# Reshaping a minibinder for a pyridoxamine 5'-phosphate oxidase family protein

We began with a 63-residue, three-helix minibinder that had no reliably defined position on its target, a pyridoxamine 5'-phosphate oxidase family protein from Streptomycetaceae. Every structure here was computed, and every verdict on binding was predicted from a modeled interface rather than measured.

Target sequence: MTLRAEHLDRGSALDLLAFARTGRVIYTVAAMPAVWPSRFHVAAGGDVLLQTPADSGLAQAIGGTLVAFEADDVGRSDGTGWCVTLLGRAMVGAEDPATGTVEIRILPESVHGRRFALPAVA

Starting binder: NDDDDEVDEFVRQLKRSLRRLMRMAREAAGEEDDDDEDEEMVEKLSIDDLLFGIVVLIKYLYF

Residues belong to the binder unless identified as the target's.

## Trial 1: p.Glu6Tyr, p.Val7Ile, p.Asp48Phe

Tyrosine and isoleucine entered helix 1, phenylalanine entered helix 3, and predicted affinity fell. Two acidic side chains had become aromatic, but neither design could be placed with confidence, so no contacts explained the decline. The starting design remained the current lead.

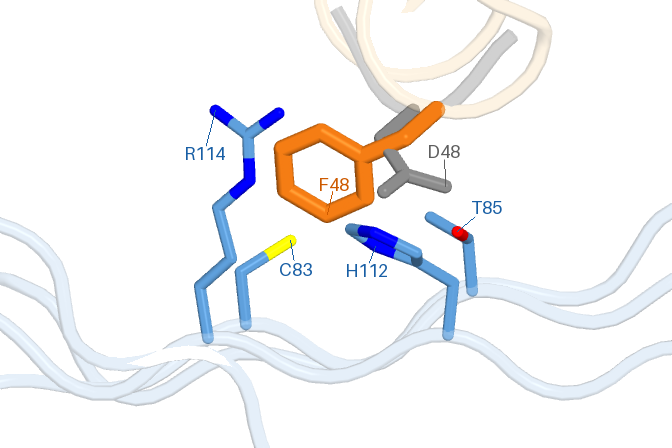
The p.Asp48Phe substitution, with the old side chain gray, the new one orange, and target Cys83, Thr85, His112 and Arg114 blue. In every panel, a dashed line is a polar contact in that particular model; the text goes by what most predictions agree on, which may be fewer bonds.

## Trial 2: p.Asp3Tyr, p.Asp49Glu

Replacing two aspartates with tyrosine and glutamate was predicted to improve binding. The binder now had a defined position: Tyr3, in the opening loop, lay against target Glu109, while Glu49 in helix 3 grazed target Arg114. Either substitution could have been responsible, and both were carried forward.

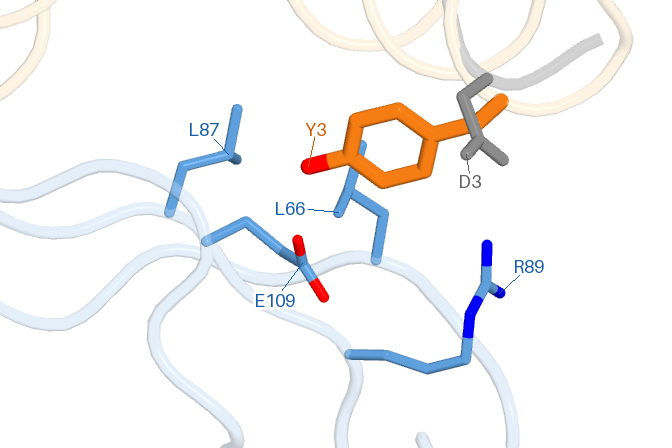
The p.Asp3Tyr substitution beside target Leu66, Leu87, Arg89 and Glu109.

## Trial 3: p.Leu51Val

With Leu51 in helix 3 shortened to valine, predicted affinity rose. Valine kept leucine's contacts with target Ile26, Ala68 and Thr85 and added target Glu70. Elsewhere, Ser46 gained a hydrogen bond to target Arg114, although the losses included Lys59's salt bridge to target Asp72. The compact side chain may have let the helix settle differently against the target's strands. Val51 stayed.

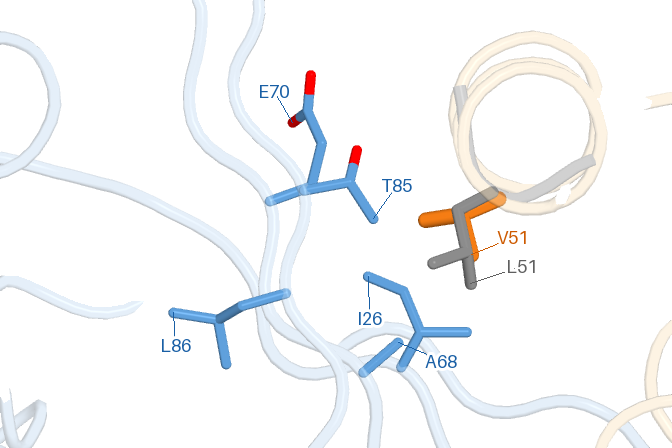
The p.Leu51Val substitution among target Ile26, Ala68, Glu70 and Thr85.

## Trial 4: p.Val51Gln

Glutamine at the same position was expected to reduce affinity sharply. Valine had rested on a partly hydrophobic patch, whereas the variant had no dependable placement at all. A longer, polar side chain probably fitted poorly there, since burying an amide without hydrogen-bond partners is costly. The current lead kept valine.

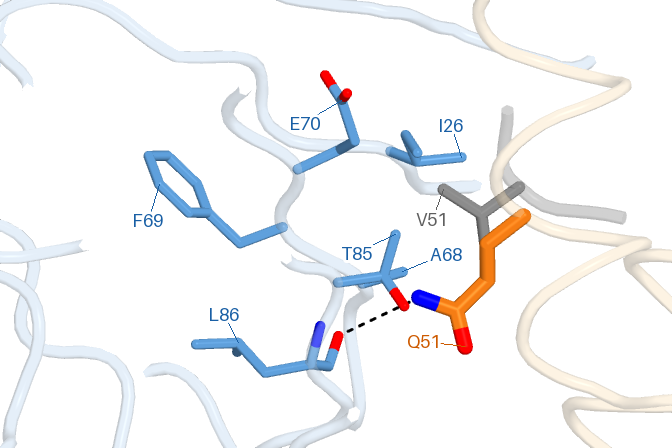
The p.Val51Gln substitution with target Ile26, Ala68, Glu70 and Thr85.

## Trial 5: p.Arg20Asn, p.Ile58Val

Asparagine in helix 1 and valine in helix 3 were together expected to enhance affinity. Like the arginine before it, Asn20 hydrogen-bonded to the backbone of target Ala31 and touched target Met32. Val58 preserved the contact with target Val35. The new contacts came from Gln13 and Arg16, which met target Thr28 and Ala31 respectively, perhaps because smaller side chains let helix 1 shift. Both substitutions were retained.

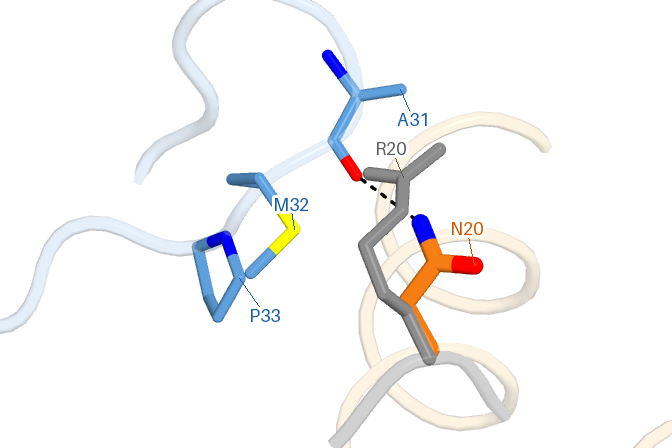
The p.Arg20Asn substitution near target Ala31, Met32 and Pro33.

## Trial 6: p.Leu21Met, p.Ile54Leu

When methionine replaced Leu21 in helix 1 and leucine replaced Ile54 in helix 3, predicted affinity fell steeply. Both original residues had pressed against target Pro33. Met21 found no lasting contact, Leu54 only brushed target Ile26, and Asn20 lost its hold on target Ala31 and Met32. Both replacements were hydrophobic, which suggested that shape mattered around this proline. Neither was kept.

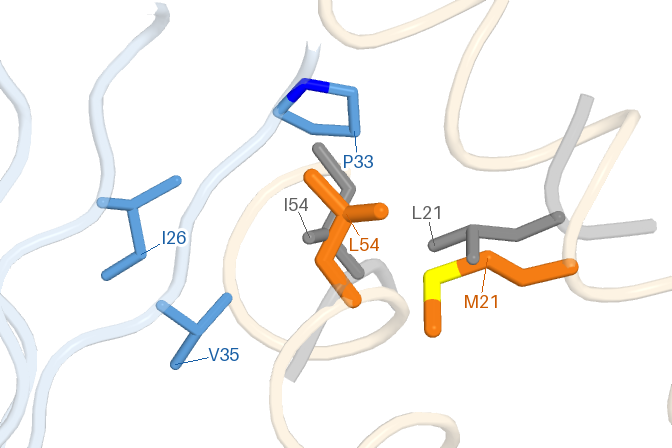
The p.Ile54Leu and p.Leu21Met substitutions with target Ile26, Pro33 and Val35.

## Trial 7: p.Phe10Ile, p.Phe52Trp, p.Val55Trp

Isoleucine in helix 1 and two tryptophans in helix 3 were predicted to impair binding severely. Phe10 had covered target Leu66, Val67, Ala68 and Leu87, Phe52 had met target Cys83, and Val55 had touched target Arg24 and Ile26. The variant could no longer be placed reliably. Losing the ring at position 10 or crowding helix 3 were both plausible causes, and the set was dropped.

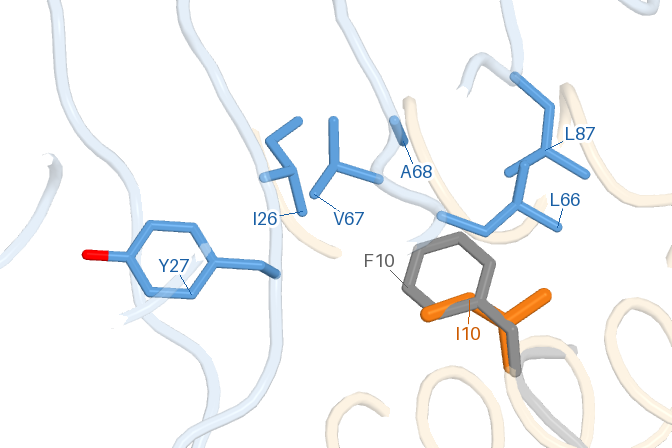
The p.Phe10Ile substitution beside target Leu66, Val67, Ala68 and Leu87.

## Trial 8: p.Gln13Glu, p.Ser17Ala, p.Phe52Trp, p.Val55Leu

With glutamate and alanine in helix 1, and tryptophan and leucine in helix 3, predicted affinity rose. Glu13 preserved a hydrogen bond to target Thr28. Ala17 gave up serine's bond to the backbone of target Ala31 but now touched target Met32 as well as Pro33.

Trp52 reached beyond target Cys83 to Glu70 and Asp72, and Leu55 added target Val35 and Glu70. Broader packing probably helped, though no single substitution could take the credit. Tryptophan at position 52 was evidently acceptable in this company, and all four entered the current lead.

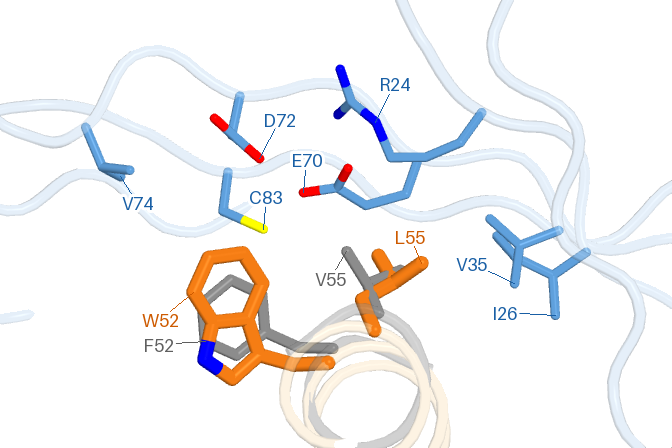
The p.Val55Leu and p.Phe52Trp substitutions with target Arg24, Ile26, Val35, Glu70, Asp72 and Cys83.

## Trial 9: p.Tyr3Ser, p.Asp4Ser, p.Asn20Arg, p.Ile47Val

Two loop serines, a restored Arg20 and a valine in helix 3 left predicted affinity about the same. Ser3 traded tyrosine's packing for a hydrogen bond to target Glu109, and position 4 stayed out of the interface. Arg20 kept the backbone bond to target Ala31, and Val47 still met target Leu87 and His112. Some packing on target Leu66, Ala31 and Met32 disappeared, so gains and losses may have cancelled. The current lead stood.

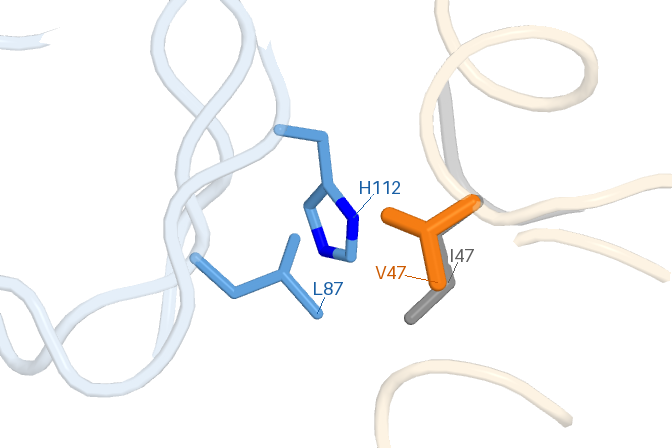
The p.Ile47Val substitution next to target Leu87 and His112.

## Trial 10: p.Asp4Ser, p.Ser46Glu, p.Phe63Asn

These three loop substitutions were predicted to improve binding. Where Ser46 had by now only skimmed target Arg114, the longer, negatively charged Glu46 formed a salt bridge, and Asp48 also came against that arginine. Positions 4 and 63 made no lasting target contact before or after, so charge pairing was the likeliest explanation, although it was not tested alone. All three went forward.

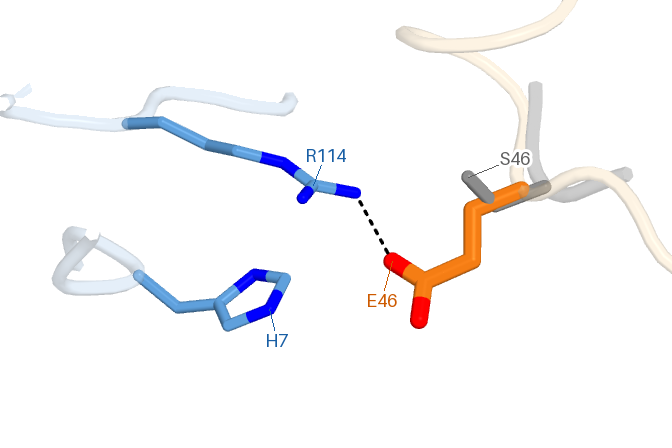
The p.Ser46Glu substitution with target His7 and Arg114.

## Trial 11: p.Val7Thr, p.Val11Ile, p.Asp33Pro, p.Glu39Lys

Threonine and isoleucine in helix 1, a loop proline and a lysine in helix 2 were expected to enhance affinity. Both valines had made only glancing contact. Thr7, similar in size but carrying a hydroxyl, hydrogen-bonded to target Glu109, while the longer Ile11 rested on target Leu87. The binder's Pro33 and Lys39 had no steady contact with the target, so any contribution was presumably indirect. This became the current lead.

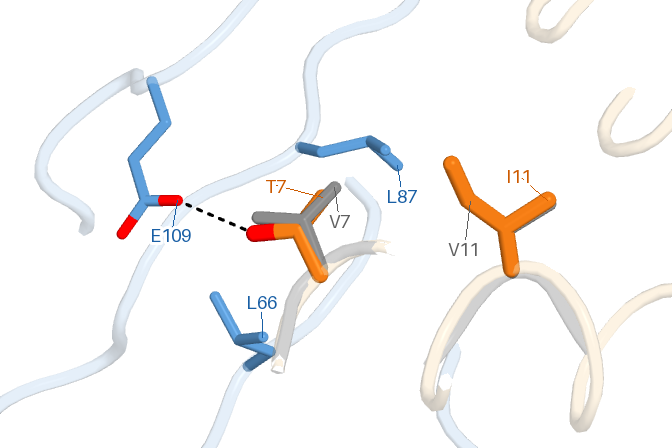
The p.Val7Thr and p.Val11Ile substitutions near target Leu66, Leu87 and Glu109.

## Trial 12: p.Glu6Ala, p.Arg16Val

Exchanging two charged residues of helix 1 for alanine and valine made little difference to predicted affinity. Position 6 lost its salt bridge to target Arg89, and position 16 scarcely reached target Ala31, while Phe10 gained contact with target Ala68. The lost interactions were apparently either minor or compensated. The pair was not adopted.

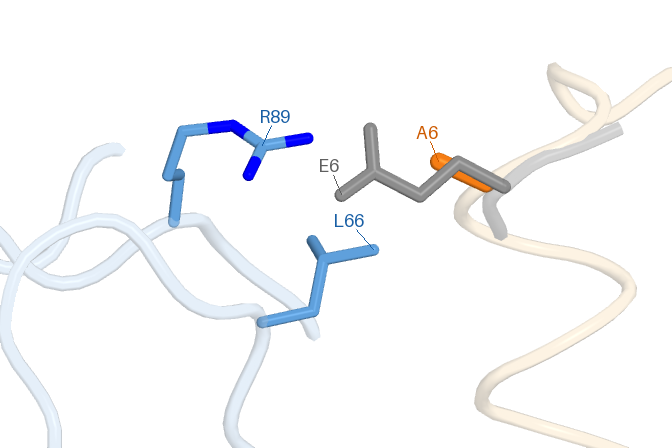
The p.Glu6Ala substitution beside target Leu66 and Arg89.

## Trial 13: p.Leu14Phe, p.Ala17Lys, p.Ile54Phe, p.Leu55Gln

After these four substitutions across helices 1 and 3, predicted affinity fell markedly. Yet each new residue found partners. Both phenylalanines lay against target Ile26, Lys17 bonded to the backbone of target Thr28, and Gln55 exchanged much of leucine's packing for hydrogen bonds to target Arg24 and Glu70.

Meanwhile, Arg16, Asn20 and Met24 lost interactions with target Ala31 or Met32. The added bulk may have pushed helix 1 off that stretch, at a cost the new contacts could not repay. The variant was discarded.

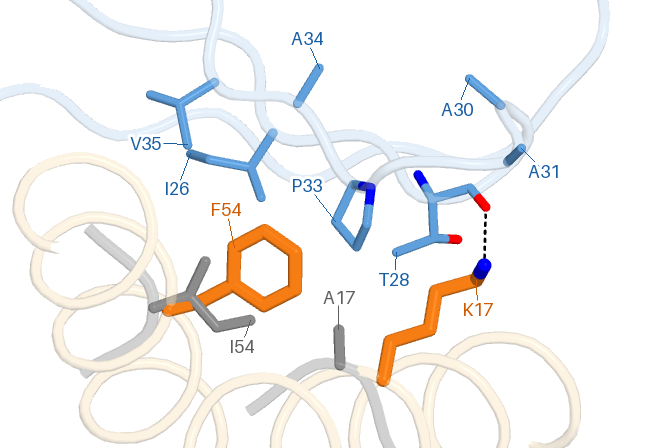
The p.Ala17Lys and p.Ile54Phe substitutions with target Ile26, Thr28, Ala31, Pro33 and Val35.

## Trial 14: p.Arg16Glu

Reversing the charge at position 16 in helix 1 left predicted affinity essentially unchanged. Glutamate leaned on target Ala31 as arginine had, consistent with a contact indifferent to charge. The current lead kept Arg16.

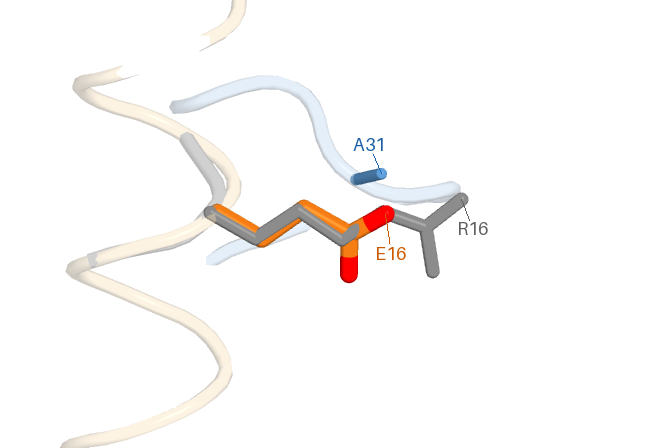
The p.Arg16Glu substitution next to target Ala31.

## Trial 15: p.Thr7Trp, p.Arg16Trp, p.Glu46Leu, p.Trp52Ser

Two tryptophans in helix 1, a loop leucine and a serine in helix 3 were expected to reduce affinity greatly. They replaced side chains that had engaged target Glu109, Ala31, Arg114 and the patch around Cys83, and the binder's position became uncertain. Crowding, lost polar partners and the missing ring at position 52 could each have contributed. None was carried forward.

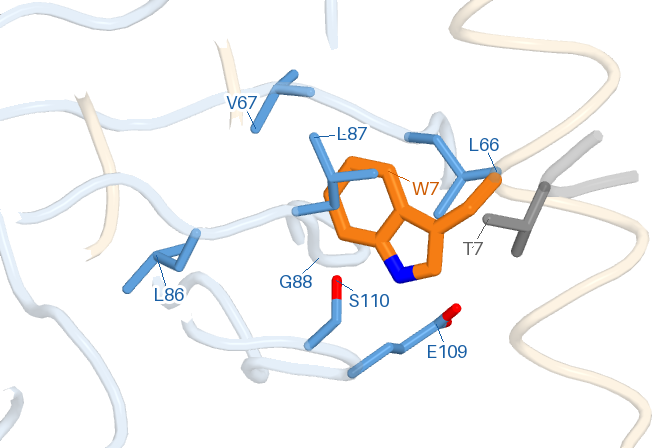
The p.Thr7Trp substitution, with the variant laid onto the earlier design's pose, near target Leu66, Leu87 and Glu109.

## Trial 16: p.Phe10Tyr, p.Ile11Ala, p.Leu21Phe, p.Glu46Ala

Three substitutions in helix 1 and an alanine at loop position 46 were predicted to impair binding substantially. Tyr10 added hydrogen bonds to the backbone of target Ile26 and Ala68, and Phe21 added contact with target Met32. However, Ala11 no longer reached target Leu87, Ala46 lost the salt bridge to target Arg114, and Thr7 lost its bond to target Glu109. Those losses may have outweighed the gains, and the current lead was unchanged.

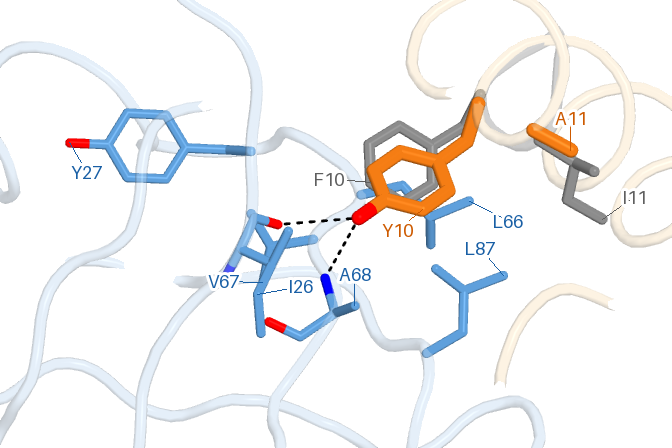
The p.Phe10Tyr and p.Ile11Ala substitutions among target Ile26, Leu66, Ala68 and Leu87.

## What this target wants from a binder

The best design came from trial 11 and combined the substitutions of trials 2, 3, 5, 8, 10 and 11. Its interface was confidently modeled, and its predicted binding was far better than the starting design's.

Final binder: NDYSDETDEFIRELKRALRNLMRMAREAAGEEPDDDEDKEMVEKLEIDELVWGILVLVKYLYN

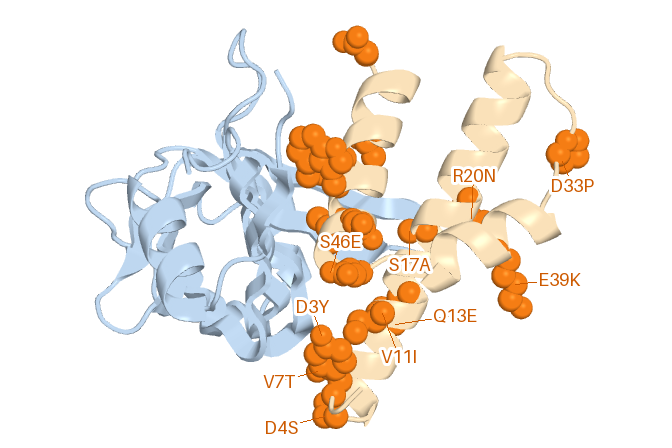
The whole final complex, with the target pale blue, the binder pale orange, and side chains that differ from the start as orange spheres.

The predictions favored a closely fitted hydrophobic core. Phe10 and Ile11 covered the area around target Leu87, compact Val51 met target Ile26 and Thr85, and Trp52 and Leu55 spread around target Glu70. Ala17, Leu21, Ile54 and Val58 surrounded target Pro33.

Around that core, they favored matched polar partners: a small hydroxyl at position 7 for target Glu109, hydrogen-bonding side chains at 13 and 20 for target Thr28 and the Ala31 backbone, and acids at 46, 48 and 49 for target Arg114. Position 16 accepted either charge.

They disfavored glutamine at position 51, along with combinations that reshaped the packing around target Pro33, removed the rings at 10 or 52, or gave up the acid at 46. Only positions 16 and 51 were tested alone, so the other preferences remained inferences. Extra hydrogen bonds did not secure higher predicted affinity when established contacts were lost along the way.